# Fitting a helical minibinder to a GNAT family N-acetyltransferase

This site on a GNAT family N-acetyltransferase poses a mixed chemical problem. Nonpolar and aromatic side chains on its strands lie among loops and helices bearing glycine, proline and charges of both signs. A binder must cover that surface while compensating the polar groups it strips of water.

Target sequence: MRVLEAEPIRTARLRLDPLRVDDAAEMAEALADPALYRFLGGEPPDEERLRERYADLVAGAEEPGVSWCTWTVRQAADGRAVGMVQAVVGPDVGGMRAVISWMVGTAWQRRGYAAEASRALMGWLRERGVGTVTAHIDPRNAPSAAVARSLGLAPSGGDHHGEDVWTDRPRRT

Starting binder, 83 residues: MREEVRRRLEELIREAEKYADDEYVRRAIEALRSVRDNEDLEDAFFLVARLYDRMGPSAPAPYREFMRLMHKALYEIVEEAER

This is the structural model for those sequences.
């Protein structure tokens, strides 16, 4: 049984550092814009709520076949936190599947950061035996759909239960 | 899908109904009710994981705790179905 733990990943412009609870202060500021939560509902969490969530994420999944891997996305040049990416990895027929997600603060959007970070995450997952990568995206969220398409994901069709499922490998005969 | 696996799934749905006044729990129930085969079951597992992540720390503790339990229970059902 394979358990994945987040490890540092570097890209041309970004550093993906495994999440730490103390990142919550920076992330509360970086991800403060309510517009980021338009399709998620609720309000941006404050630092205290983020610390609670990040403690859960750092503790990881209790299930032996499930991995929660989360990174703070930082600019390589100055280390400033600009967002996060995450993968939830679990069993799939004949291997492992991951659901990935990304969020980049409003001040750093439209620079290709979400795509750059998520592409590096996908490479990291594939090197570790993950055979299928998916993302769940609100059908009204055109910017996230554009990121998913740039990653080579395509809508899978079928029953979406409120979100579109994008995948790199449709399941077929 | 084996009858035993379906029975366990139905039991999980019945427990989740107790928390159905929460939007994320309702969406999870809808996904579980749509399961027809093992492929659907695996998709539902990852969808529930996504819903739990989106619920986040701002949700009231009873609902957040139940979603964690649901995710764990669903993992066990998936593992049983794959045997």

Every structure and every effect on binding described here is computed, not measured. Each step compares a variant with the baseline, the best design up to that point.

## Step 1: positions 52, 54 and 75

Changing Y to F at position 52, R to K at position 54 and Y to P at position 75 gives a large predicted loss. In the baseline, binder Y52 rests on target W68, binder R54 pairs with target E163, and binder Y75 covers the target's E63–V66 loop. The variant cannot be placed reliably. Proline may disrupt helix 4, but no mutation is isolated here. The baseline stays.

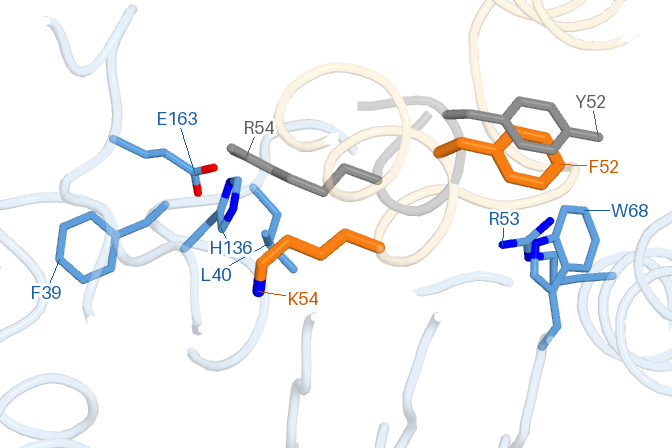
R to K at position 54 and Y to F at position 52, overlaid on the earlier pose, with old side chains gray, new ones orange and target residues, including L40, W68 and E163, blue. Here and below, any dashes link polar atoms that lie close in one sampled model; some don't hold up in repeat predictions, and the text doesn't count them.

## Step 2: positions 45, 54 and 71

With F to R at position 45, R to N at position 54 and H to N at position 71, the modelled interaction gets much weaker. Binder F45 and H71 only graze the target beforehand, whereas R54 touches target L40, hydrogen-bonds to the F39 backbone and pairs with E163. Losing these contacts may matter, but no dependable pose emerges to show it. All three mutations are dropped.

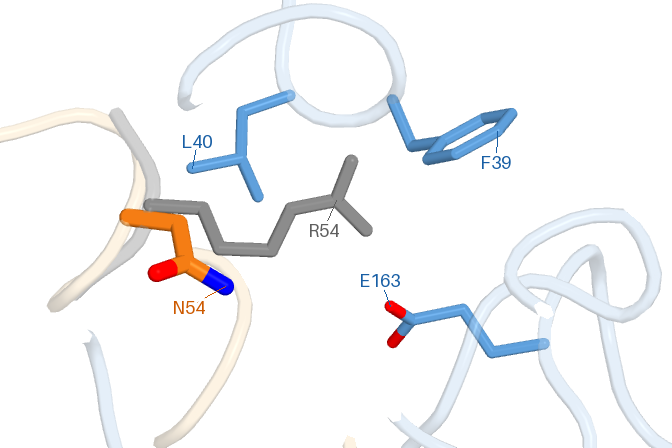
R to N at position 54, overlaid on the earlier pose, with target F39, L40 and E163.

## Step 3: position 54

R to E at position 54, alone, brings a large predicted loss and is not kept. An acid replaces the partner of target E163, and the binder's placement becomes uncertain. The starting design appears to depend on this arginine's contacts, or to tolerate the reversed charge poorly.

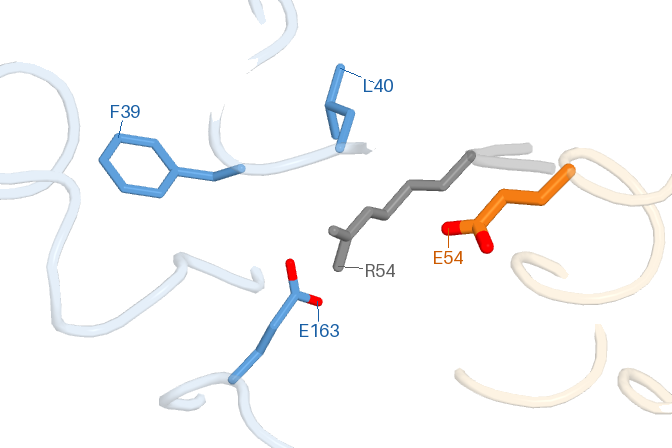
R to E at position 54, beside target F39, L40 and E163.

## Step 4: position 82

E to D at position 82 leaves predicted binding essentially unchanged. The glutamate, on helix 4, only brushes target V93, and the shorter aspartate makes no lasting contact, so there seems little to lose. The baseline stands.

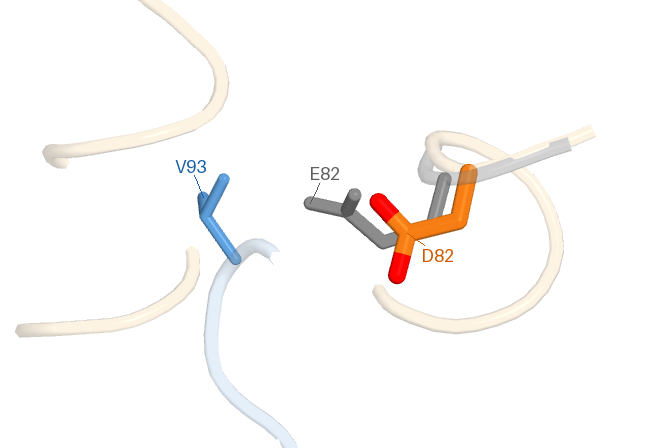
E to D at position 82, near target V93.

## Step 5: position 57

P to F at position 57 produces a predicted gain. In this binder loop, proline lies against target R49 and R53. Phenylalanine keeps the R53 contact and reaches target Y37 and L40, so its broad ring probably buries more nonpolar surface. The variant becomes the baseline.

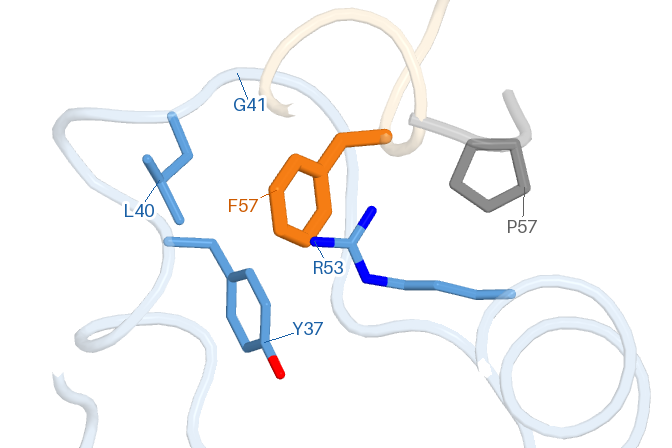
P to F at position 57, with the old binder overlaid on the new pose, among target Y37, L40, G41 and R53.

## Step 6: position 50

The modelled interaction gets stronger with R to V at position 50. This helix 3 residue gives up a salt bridge to target E163 and a hydrogen bond to the H136 backbone, and now nestles against target V99 and H136. Binder R54 takes over the hydrogen bond, leaving target F39. A compact nonpolar group may suit these strands because it is cheaper to bury than a charge. The valine is carried forward.

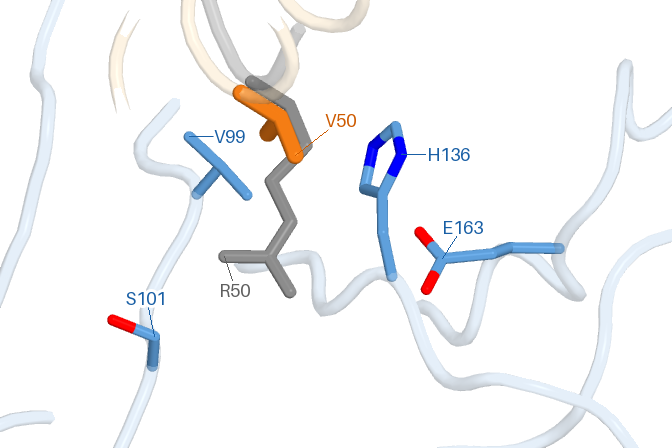
R to V at position 50, with target V99, S101, H136 and E163.

## Step 7: positions 38 and 50

Together, N to E at position 38 and V to A at position 50 make no appreciable predicted difference. Neither residue at 38 holds a target contact. Alanine keeps target H136 but loses V99, while binder R68 gains contacts with target E63 and W68, possibly compensating. The baseline retains N38 and V50.

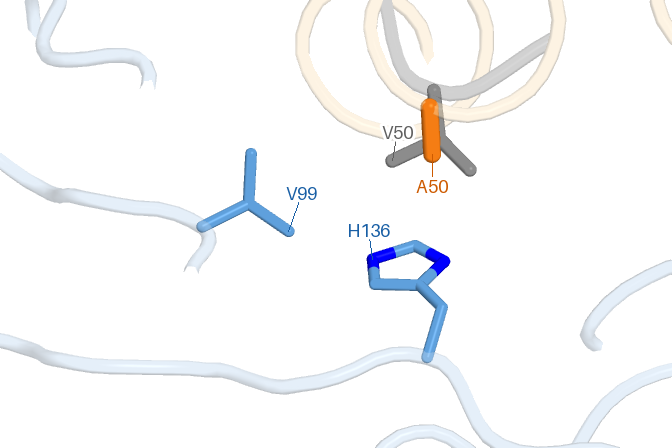
V to A at position 50, with target V99 and H136.

## Step 8: position 31

A to S at position 31 results in a predicted loss. Alanine, on helix 2, sits against target H161, and serine hydrogen-bonds to it instead. The new bond may not repay the hydroxyl's loss of water, and binder G56 also loses its backbone bond to target R49. Alanine stays.

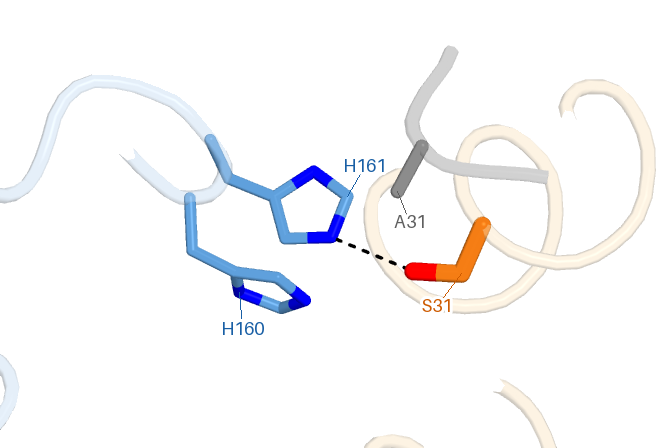
A to S at position 31, beside target H160 and H161.

## Step 9: positions 53 and 71

Combining D to Y at position 53 with H to N at position 71 weakens the modelled interaction. The aspartate forms a salt bridge with target R53. Tyrosine instead spreads over target L57, W68, Q86 and V88, hydrogen-bonding to Q86, while position 71 trades a hydrogen bond to target E63 for simple contact. The pose shifts, parting binder A31 from target H161. The added packing apparently fails to cover these losses, and neither mutation is kept.

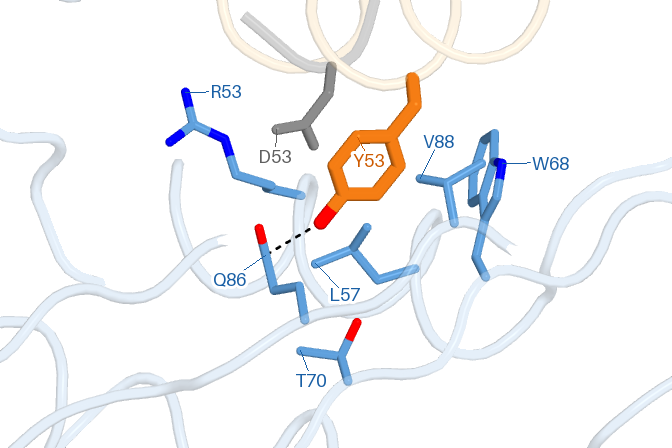
D to Y at position 53, among target R53, L57, W68, Q86 and V88.

## Step 10: positions 40 and 47

D to Y at position 40 and L to S at position 47 cause a large predicted loss. In the baseline, binder D40 pairs with target R171, and binder L47 fits against target H136 and H161. Removing either the charge or the nonpolar bulk could be responsible, and the variant has no trustworthy pose. The baseline holds.

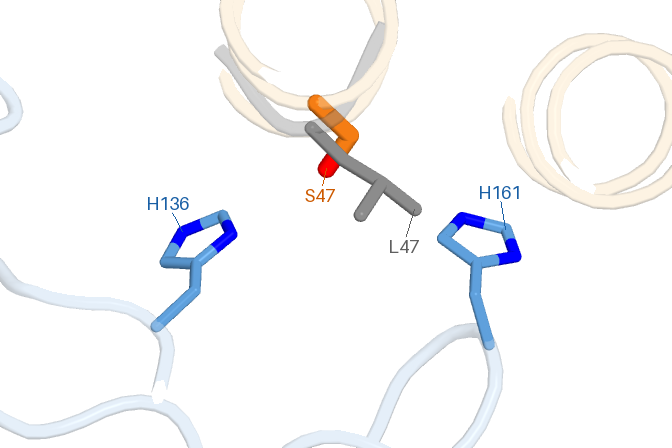
L to S at position 47, with target H136 and H161.

## Step 11: position 75

After Y to K at position 75, the modelled interaction is far weaker. Tyrosine contacts target E63, P64, G65, V66 and P91 and hydrogen-bonds to the G65 backbone. Lysine reaches only E63 and P64. A flexible, charged chain seems a poor substitute for a flat ring on these loops, even beside an acid. Tyrosine is retained.

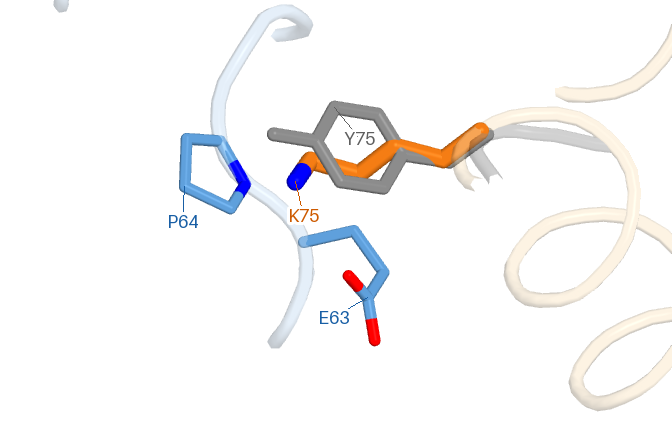
Y to K at position 75, with the old binder overlaid on the new pose, beside target E63 and P64.

## Step 12: positions 37 and 56

D to E at position 37 with G to Q at position 56 yields a predicted gain. Glycine offers target R49 only a backbone hydrogen bond, whereas glutamine both bonds to R49 and lies against target R53. Position 37 merely loses a faint contact with target R171. Glutamine is thus the likelier contributor, though it is not tested alone. Both mutations join the baseline.

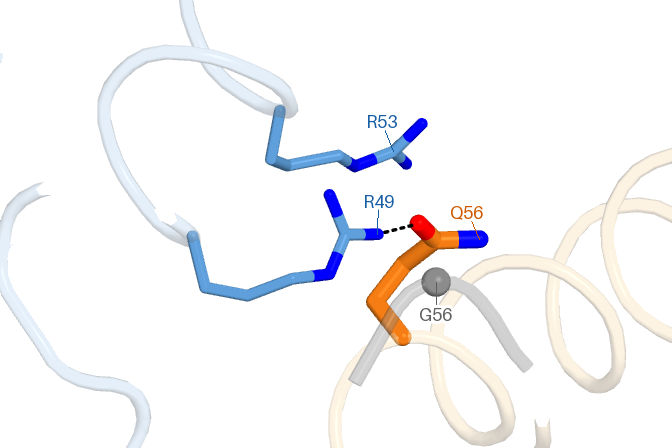
G to Q at position 56, with target R49 and R53.

## Step 13: positions 46, 57 and 72

F to A at position 46, F to Y at position 57 and K to Q at position 72 add up to a predicted loss. Binder F46 covers target G90, R97 and V99, a patch that alanine scarcely reaches. Binder Y57 keeps the packing of F57 but lacks its backbone bond to target E43, and binder Q72 reduces a salt bridge with target E62 to a hydrogen bond. Any of these could contribute, and none is adopted.

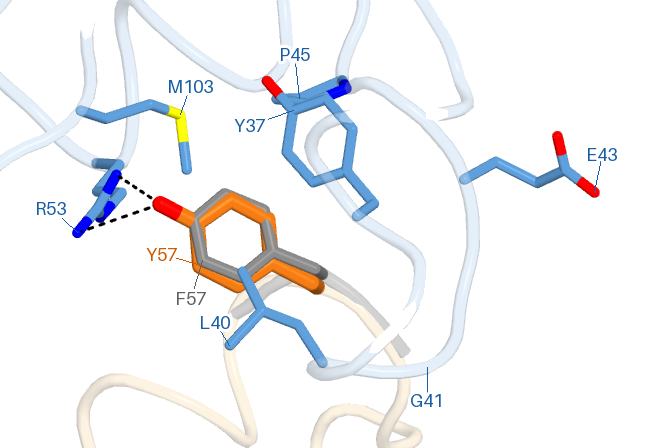
F to Y at position 57, among target Y37, L40, E43 and P45.

## Step 14: positions 24, 71 and 82

With Y to R at position 24, H to L at position 71 and E to R at position 82, the modelled interaction gets stronger. Position 24 loses its hydrogen bond to the target L40 backbone, and position 71 remains marginal. Binder R82 gains a bond to the target D92 backbone, while binder F57 moves from target Y37 and L40 onto R49 and L50. The benefit cannot be assigned to one mutation, and all three go forward.

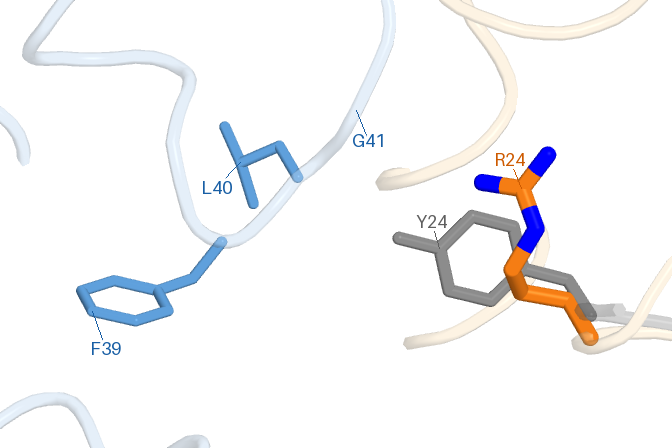
Y to R at position 24, near target F39, L40 and G41.

## Step 15: position 42

E to V at position 42 is about neutral for predicted binding. Glutamate sits near the like charge of target D92 but hydrogen-bonds to the V93 backbone. Valine removes both features and touches target D92 and R97, so the effects may cancel. The baseline keeps glutamate.

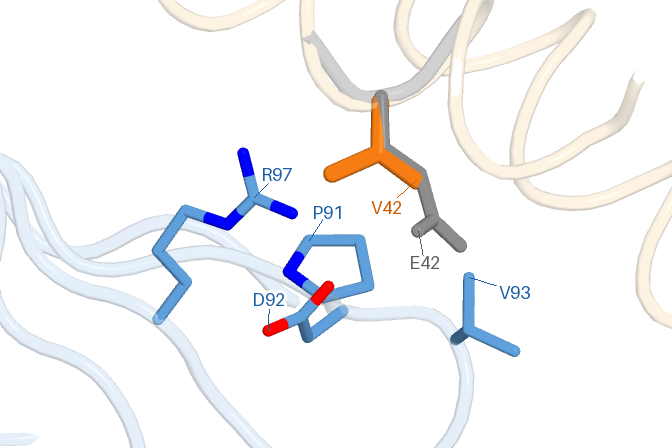
E to V at position 42, with target P91, D92, V93 and R97.

## Step 16: positions 46 and 71

F to N at position 46 plus L to I at position 71 makes the modelled interaction much weaker. Asparagine still meets target R97 and V99 but loses G90, and elsewhere binder Q56 loses a hydrogen bond to target R49. Both residues at 71 only skim the target. Exchanging the ring for a polar amide is therefore the more plausible cause, though unproven. The pair is discarded.

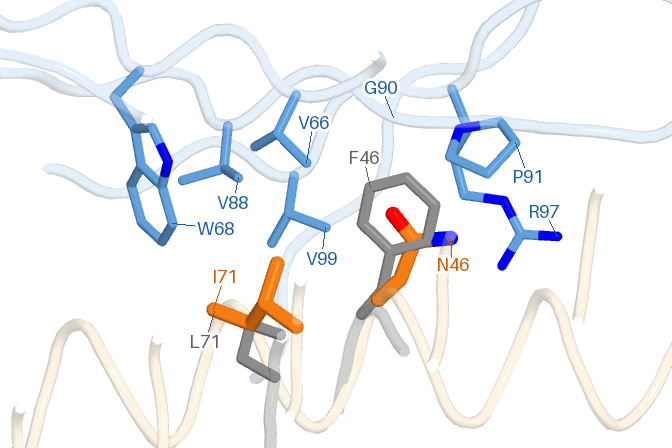
F to N at position 46 and L to I at position 71, with target V66, W68, G90, R97 and V99.

## Step 17: position 52

Y to Q at position 52 leads to a predicted loss. In this baseline the tyrosine only grazes target R53 and W68, and glutamine grazes W68, so direct contacts do not explain the result. Binder F57 changes partners, hinting at an indirect effect. Tyrosine stays.

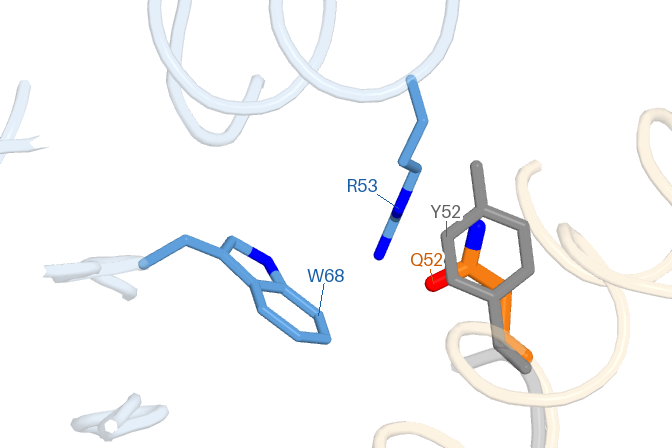
Y to Q at position 52, near target R53 and W68.

## Step 18: position 54

R to E at position 54, made on the current baseline, leaves the modelled interaction about the same. Glutamate still touches target L40, but loses the H136 backbone bond and faces E163 with a like charge. Meanwhile, binder R24 and S58 gain hydrogen bonds to the target L40 backbone, and binder R27 gains one to that of target H161. These may cushion a mutation that carries a large predicted cost in step 3. The baseline keeps arginine.

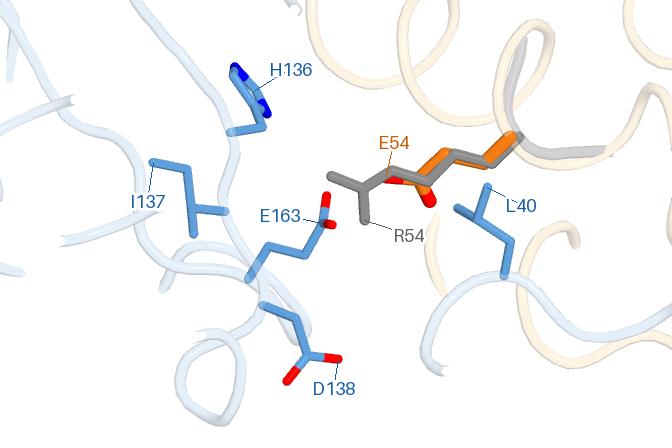
R to E at position 54, with target L40, H136 and E163.

## What the target asks of a binder

The best design is the variant from step 14, with a confidently modelled interface and a large predicted gain over the start. Its substituted residues are R24, E37, V50, Q56, F57, L71 and R82.

Final sequence: MREEVRRRLEELIREAEKYADDERVRRAIEALRSVRENEDLEDAFFLVAVLYDRMQFSAPAPYREFMRLMLKALYEIVEEARR

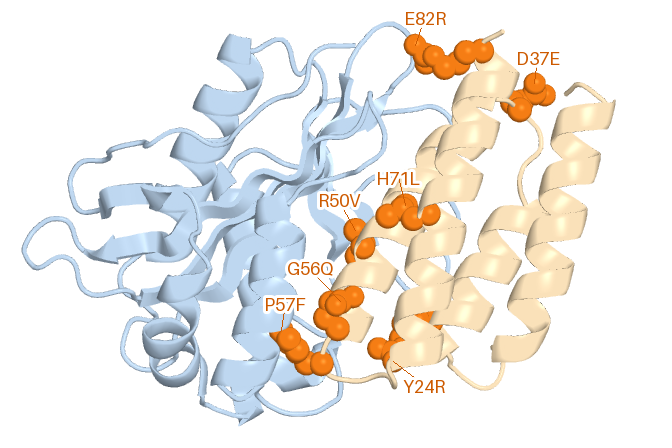
The final complex, with the target pale blue, the binder pale orange and side chains that differ from the start as orange spheres.

The predictions favor a nonpolar center on binder helix 3, with F46, L47 and a small residue at 50 covering the region of target V99 and H136. Valine outperforms arginine at 50, while the evidence for F46 and L47 comes from combined mutations. Around this center, they favor binder Y75 on the target's E63–V66 loop, binder F57 near target R49 and R53, binder A31 against target H161, and tyrosine over glutamine at 52.

Polar partners complete the preferred interface: binder D43, D53, Q56 and K72 meet target R97, R53, R49 and E62, respectively. Binder R54 pairs with target E163, although its importance depends on the rest of the design.

The predictions argue against replacing the rings at binder positions 46 and 75 with polar chains, or adding a hydroxyl at 31. On this surface, an extra hydrogen bond or salt bridge does not by itself ensure stronger predicted binding.